The target was a bacterial TetR family regulatory protein from Paenibacillus.

Target sequence: MKNEKLNTKDVILNTATWLFAKHGYHGTGLNQIIKESGAPKGSLYYYFPKGKEELAIACVKLTQSNLQSKLQELMSRFAKPQDFLRAFILNIADRMDGFGTDKFVPFGFWAAAETSSVSDSLRDACQAALAEWKDTLSNKLVDTGITKERAVEMAEISVCLIEGATIMSVVERNSRAMRRAAKHISAILEE

Starting minibinder sequence: MVKEVLKEMRKAIKRIKKGGSPREFIRLYKKFQSLNYTEEEYKEFLKLLKEFAKVVKRRRRRRRR

Predicted starting complex, target first:
Amino acid sequence: MKNEKLNTKDVILNTATWLFAKHGYHGTGLNQIIKESGAPKGSLYYYFPKGKEELAIACVKLTQSNLQSKLQELMSRFAKPQDFLRAFILNIADRMDGFGTDKFVPFGFWAAAETSSVSDSLRDACQAALAEWKDTLSNKLVDTGITKERAVEMAEISVCLIEGATIMSVVERNSRAMRRAAKHISAILEE
Amino acid sequence: MVKEVLKEMRKAIKRIKKGGSPREFIRLYKKFQSLNYTEEEYKEFLKLLKEFAKVVKRRRRRRRR
């Protein structure tokens, strides 16, 4: 069976992902998601019987899938780690500029920081998403000849830098921190 | 390029209403997600996704008859 169908579930999922990215997890209610999606309340509970937490987990997975696809695309275009990482960080900066930095709550905040102490299920989903991102980076770095130990370290540092720069960019209401991170990623990784 | 993808998504819906395959819309859906869209463009995308969901549901009911 092909899993290429789109339906009311996907309307709800995309609406929720956008609202979480705009208002954060605690700033987004199920009634707001129902209203913005135009879906019947029964449809939301049919697709996500455990409610907001289950829906948020699905949003984490959608966000990770999109991030993963972009990272793999850039890895196929750029052989050197400094090149694909710079391009990836610049892509995030461009997305922020297009979306509006004053209207963006980063994934690391709305999914991870906001909820990790109050929802074990959502924390586990975020942990898996971050691990998958780091594994993709480290595996590619190993393929370029970097030792496994160093590749794991570089992947973790890169994720930390990206998450920190995202928060700074949102607070400063511009993408300057992201663009500085892109400029200096090469030097940071040489240590 | 985002406006072009949105325009093509709208065209794909019209084709689906006339019996065409949903595949092109699904391809464009994934392509849109990879682009650097604005808030206004994202709202238009959600409108199109809502319309697509309705059209596909109506087509399934008509095919059963």

All structures and outcomes were computed rather than measured, so every statement about binding is a prediction from a modelled interface.

## Candidate 1

After Leu46→Met and Leu49→Phe in the binder's third helix, the predicted affinity was much lower. Leu46 had only grazed target Asn14 and Thr15, whereas methionine rested against Asn14. Leu49 had sat against target Val11 and Asn14, and the larger phenylalanine also reached Leu6 and Asp10. However, binder Phe25 lost target Leu6, and binder Phe45 lost target Asn14. The added bulk may have displaced these neighbours, although neither mutation was tested alone. The starting design was kept.

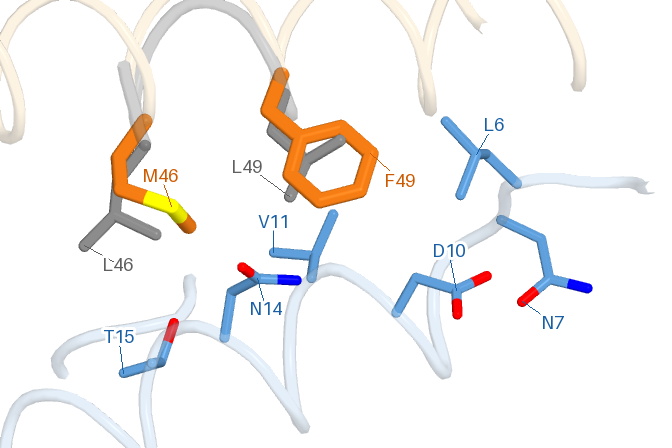
Leu49→Phe and Leu46→Met near target Leu6, Asp10, Val11 and Asn14, with old side chains in gray, new ones in orange and target residues in blue. The close-ups each come from a single predicted structure, whose polar contacts are dashed; the discussion ignores those that don't recur across predictions.

## Candidate 2

With Glu39→Leu and Phe52→Met, the complex was predicted to form far less readily. In the third helix, Glu39 had lain against target Trp18 and formed a salt bridge with Lys22, while Phe52 had contacted target Leu6. Leucine cannot pair with a charge, and methionine replaces a rigid ring with a flexible chain. Either could have mattered, but the variant could not be placed reliably on the target.

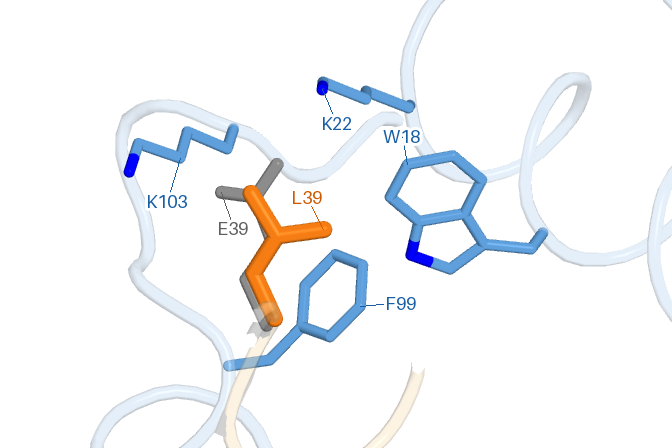
Glu39→Leu near target Trp18 and Lys22, with the variant laid onto the earlier design's pose.

## Candidate 3

Tyr37→Leu, in the loop between the binder's second and third helices, disfavored binding in the model. Tyrosine had made marginal contact with target Arg95, Gly98 and Phe99, and leucine made similarly light contact with Trp18, Gly98 and Phe99. This small shift did not clearly explain the decline, though an aromatic ring may suit the neighbourhood of Arg95 and Phe99 better.

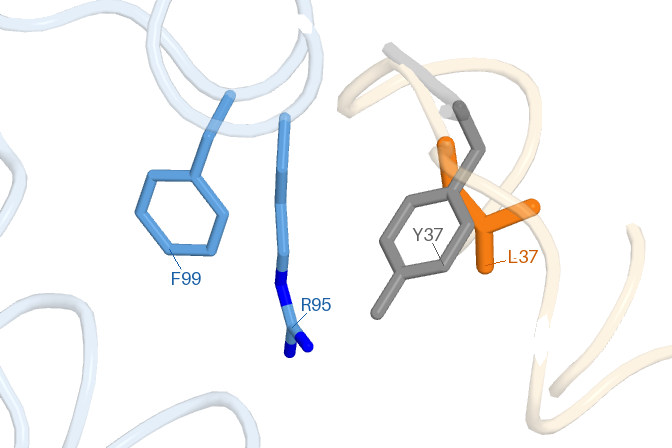
Tyr37→Leu beside target Arg95 and Phe99.

## Candidate 4

Asn36→Tyr, in the same loop, left predicted affinity greatly diminished relative to the best design so far. Asparagine had rested against target Arg95, and tyrosine touched both Asp94 and Arg95. Meanwhile, the backbone of binder Leu35 lost its hydrogen bond to Arg95. Accommodating the ring probably shifted the loop, exchanging a well-aligned polar interaction for less useful surface contact.

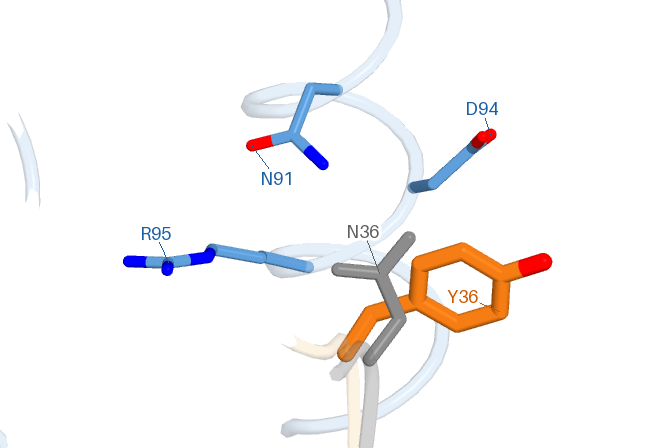
Asn36→Tyr beside target Asn91, Asp94 and Arg95.

## Candidate 5

Predicted affinity following Leu46→Lys and Ala53→Gly turned out much lower. Both sites lay in the third helix, where Leu46 had brushed target Asn14 and Thr15 and Ala53 had contacted Asn7. No dependable binding pose emerged. Lysine may have brought an unpaired charge into the interface, while glycine removes a methyl group and tends to destabilize helices.

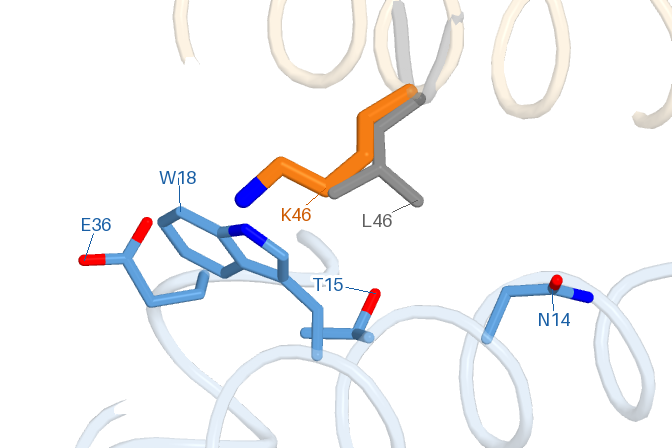
Leu46→Lys near target Asn14, Thr15 and Trp18, with the variant laid onto the earlier design's pose.

## Candidate 6

For Tyr37→Trp and Phe52→Leu, computed binding was far weaker. In the loop, tryptophan settled against target Trp18, Arg95 and Phe99, a fuller engagement than tyrosine had achieved. In the third helix, leucine retained phenylalanine's contact with target Leu6, but nearby binder Leu49 lost target Val11. The gain at the loop may have come at the expense of the helix's seating, though the two mutations could not be separated.

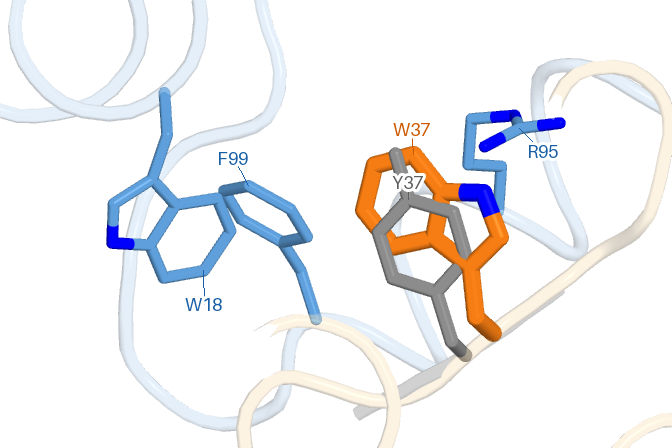
Tyr37→Trp among target Trp18, Arg95 and Phe99.

## Candidate 7

After Leu49→Phe and Phe52→Val, the predicted affinity fell sharply, and the binder's position on the target became uncertain. These third-helix residues had covered target Val11 and Asn14 (Leu49) and Leu6 (Phe52). The pair remained hydrophobic but moved bulk from one helical turn to another, suggesting that this patch required a particular shape as well as nonpolar character.

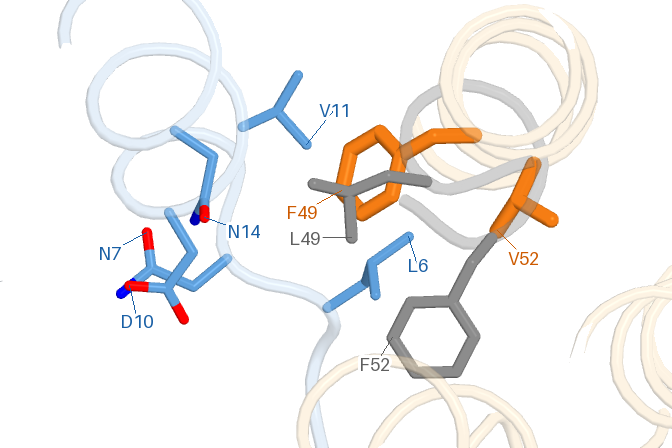
Leu49→Phe and Phe52→Val near target Leu6, Val11 and Asn14.

## Candidate 8

With Ile26→Leu in the second helix, the complex was expected to form much less readily. Leucine contacted target Glu4 and Leu6, just as isoleucine had, but binder Phe45 lost its contact with target Asn14. The two isomers branch at different carbons, which may have altered how the binder's helices sat together. The contacts alone did not account for so large a drop.

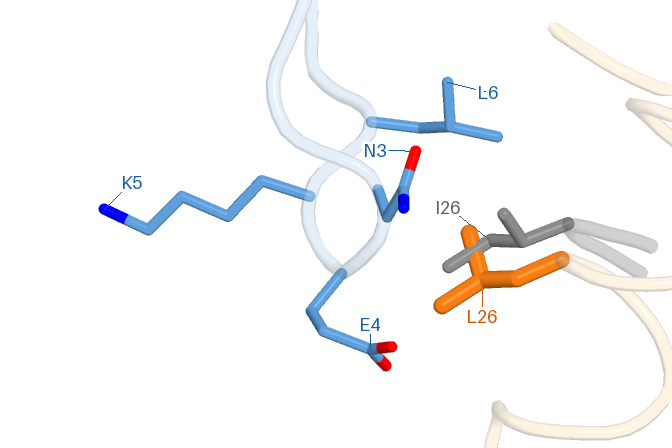
Ile26→Leu beside target Glu4 and Leu6.

## Candidate 9

Glu39→Ile and Lys43→Leu, a turn apart in the third helix, strongly disfavored predicted binding. Glu39 had engaged target Trp18 and Lys22, whereas Lys43 had no consistent partner on the target. The model found no trustworthy arrangement for the complex. As in candidate 2, the acid facing target Lys22 had been removed, making the lost salt bridge a plausible contributor.

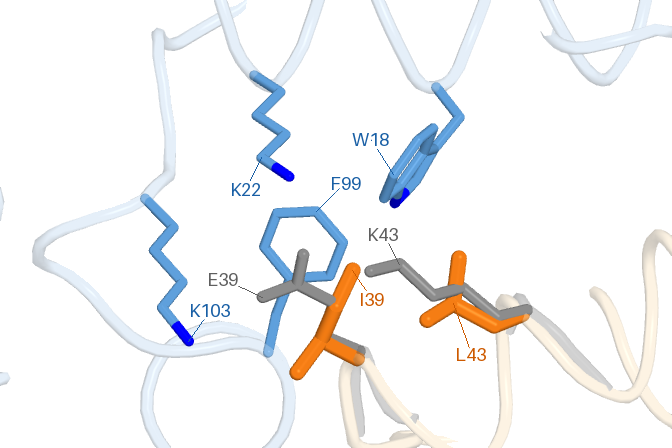
Glu39→Ile and Lys43→Leu near target Trp18 and Lys22, with the variant laid onto the earlier design's pose.

## Candidate 10

Arg23→Gln and Ala53→Asn greatly reduced predicted affinity compared with the best design so far. Arg23, in the second helix, had been close to the like-charged target Lys2, and Ala53 had touched target Asn7. Glutamine should have relieved that repulsion, yet the variant had no well-defined pose. Asparagine, which is polar and poor at supporting helices, may have been unsuitable at position 53, but its effect was not isolated.

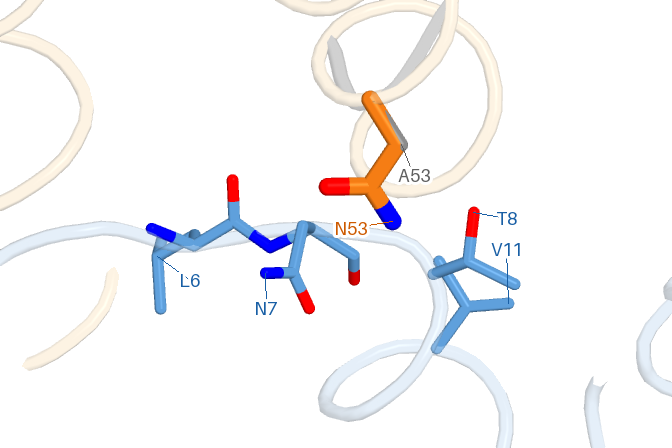
Ala53→Asn near target Asn7 and Val11, with the variant laid onto the earlier design's pose.

## Candidate 11

Modelled affinity following Asn36→Tyr and Leu46→Trp proved far lower. Asn36 had contacted target Arg95 from the loop, and Leu46 had lightly touched target Asn14 and Thr15 from the third helix. The new contacts could not be assigned with confidence. Tyr36 had already been costly alone in candidate 4; tryptophan did not rescue it and may have added crowding.

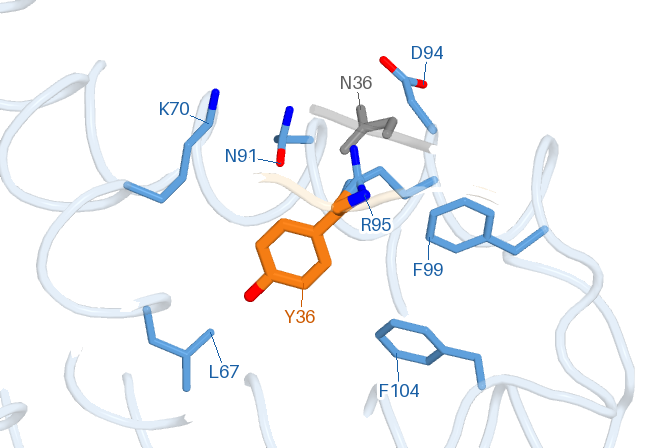
Asn36→Tyr near target Asn91, Asp94 and Arg95.

## Candidate 12

For Glu39→Thr and Tyr42→Arg, predicted binding was much weaker, with no reliable placement of the binder. Both third-helix residues had lain against target Trp18, with Glu39 also pairing with Lys22 and Tyr42 hydrogen-bonding to the backbone of Asn14. Removing an acid and an aromatic ring while adding a positive charge probably made this face a poor match for Trp18 and Lys22. The starting design remained the best design so far.

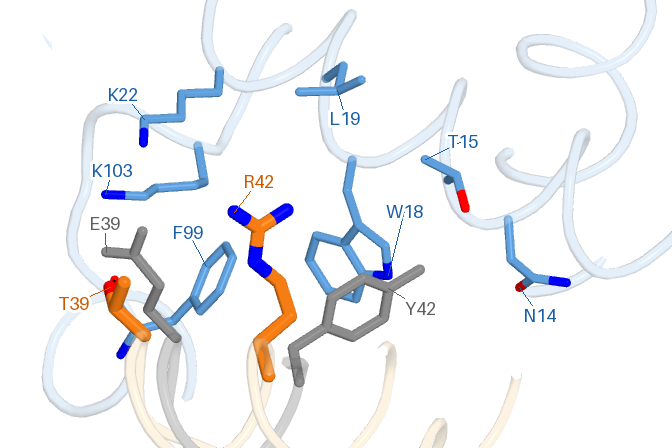
Tyr42→Arg and Glu39→Thr near target Asn14, Trp18 and Lys22.

## Candidate 13

After Ser34→Leu, at the end of the second helix, the predicted affinity was higher. Serine had made only glancing contact with target Lys70 and Arg95. Leucine lay against target Asn66 and Ser69, and a backbone hydrogen bond formed with Lys70. The longer side chain appeared to fill unused space without costing other contacts. This candidate became the best design so far, and Leu34 was carried forward.

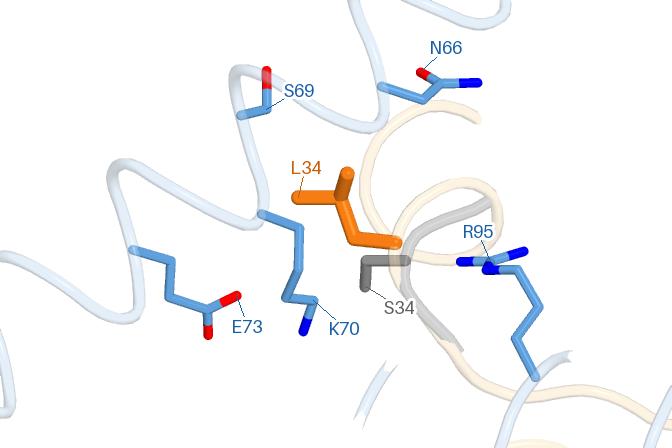
Ser34→Leu beside target Asn66, Ser69 and Lys70.

## Candidate 14

With Lys30→Arg and Asn36→Gln, the complex was predicted to form less readily. In the second helix, Lys30 had skimmed target Glu4, whereas arginine hydrogen-bonded to the backbone of target Asn3. In the loop, Asn36 had by now contacted both target Asp94 and Arg95, but glutamine kept only Asp94. Binder Gln33 gained contact and a hydrogen bond with target Asn66, while binder Leu34 lost Asn66 and binder Leu46 lost target Thr15. The new hydrogen bonds apparently did not offset the lost packing, and neither mutation was kept.

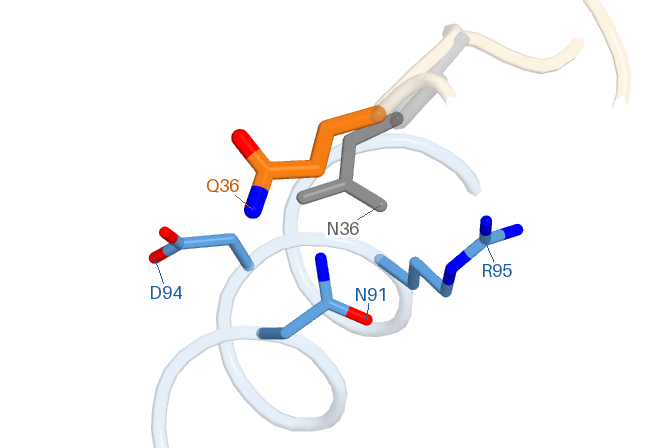
Asn36→Gln beside target Asn91, Asp94 and Arg95.

## Candidate 15

Lys57→Glu, late in the third helix, had an essentially neutral influence on predicted binding. Neither side chain held a persistent contact with the target, which probably explained why the charge reversal was tolerated. Elsewhere, binder Gln33 gained a hydrogen bond to target Asn66, and binder Leu46 lost target Thr15. Lys57 was retained.

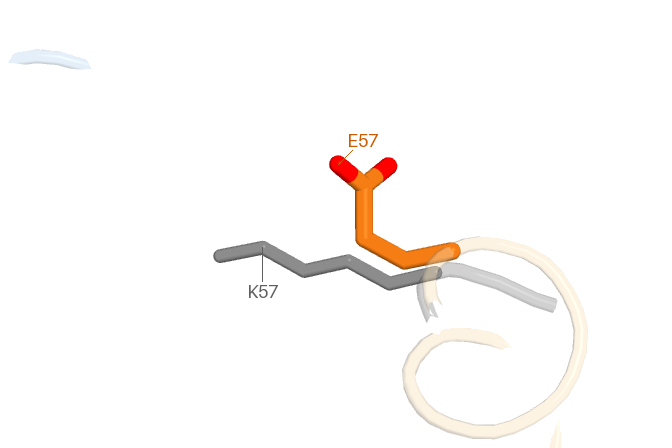
Lys57→Glu, with no target residue close enough to be drawn.

## Candidate 16

Tyr29→Trp, in the second helix, left computed affinity far below that of the best design so far. Tyrosine had contacted target Leu6 and Asn14 and hydrogen-bonded to the latter, whereas tryptophan kept only Leu6. Binder Leu49 and Lys50 also lost target Val11, binder Ala53 lost target Asn7, and binder Arg60 approached the like-charged target Lys5. The larger ring lacked the hydroxyl and probably pushed the third helix out of position.

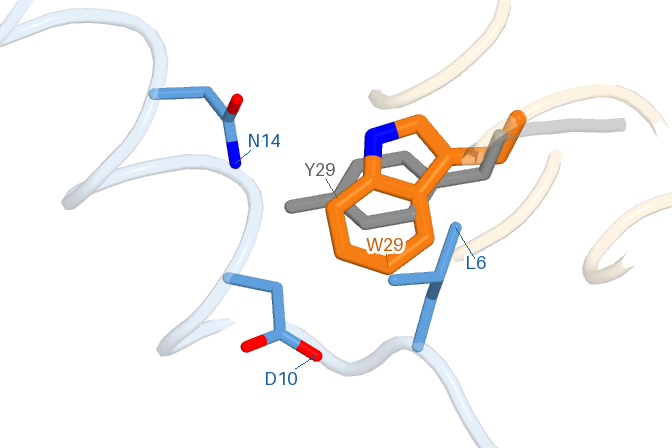
Tyr29→Trp beside target Leu6, Asp10 and Asn14.

## Candidate 17

Predicted affinity following Glu39→Asp and Ala53→Val, both in the third helix, turned out higher. Aspartate preserved the salt bridge with target Lys22 and hydrogen-bonded to Trp18, against which glutamate had simply rested. Valine kept alanine's contact with target Asn7 and added Val11. Further contacts appeared between binder Thr38 and target Gly98 and between binder Leu46 and target Trp18, and binder Tyr42 gained a hydrogen bond to target Asn14. A shorter acid and a slightly larger nonpolar group may have seated the helix more closely, but neither could be credited alone. Both mutations were kept.

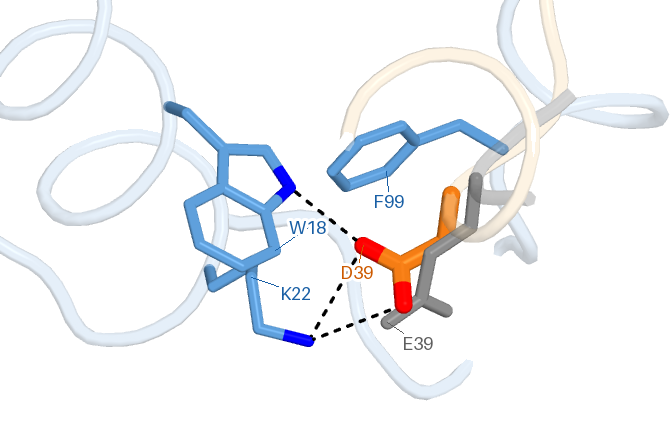
Glu39→Asp beside target Trp18, Lys22 and Phe99.

## Final design and interface requirements

Candidate 17 was the best design overall. It carried Ser34→Leu, Glu39→Asp and Ala53→Val, had a confidently modelled interface, and was predicted to bind far better than the starting design.

Final sequence: MVKEVLKEMRKAIKRIKKGGSPREFIRLYKKFQLLNYTDEEYKEFLKLLKEFVKVVKRRRRRRRR

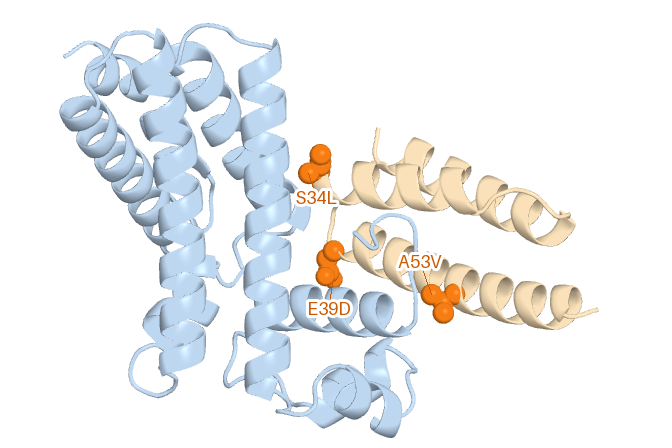
The whole final complex, with the target in pale blue, the binder in pale orange and side chains that differ from the start as orange spheres.

The predictions favored a closely fitted nonpolar surface over target Leu6, Asn7 and Val11, supplied by binder Phe25, Ile26, Leu49, Phe52 and Val53. At target Asn14, they favored side chains that donate or accept hydrogen bonds, namely binder Tyr29, Gln33 and Tyr42, with Phe45 and Leu46 alongside. Around target Trp18 and Lys22, the preferred arrangement combined the Tyr42 ring and Leu46 with an acid at binder position 39, aspartate in the best design.

The end of the second helix and the following loop supplied the rest of the main interface. Here the predictions favored Leu34 against target Asn66 and Ser69, a compact Asn36 by target Asn91, Asp94 and Arg95, an intact backbone hydrogen bond from Leu35 to target Arg95, and Tyr37 beside target Arg95 and Phe99.

Single mutations argued against tryptophan at binder position 29, tyrosine at 36, and leucine at 26 or 37. Paired mutations argued, less directly, against removing the acid at 39, replacing Leu46, Leu49 or Phe52, or placing glycine or asparagine at 53. Overall, the predictions favored filling spare room and refining existing interactions, and disfavored bulk that gained local contact while dislodging neighbouring residues.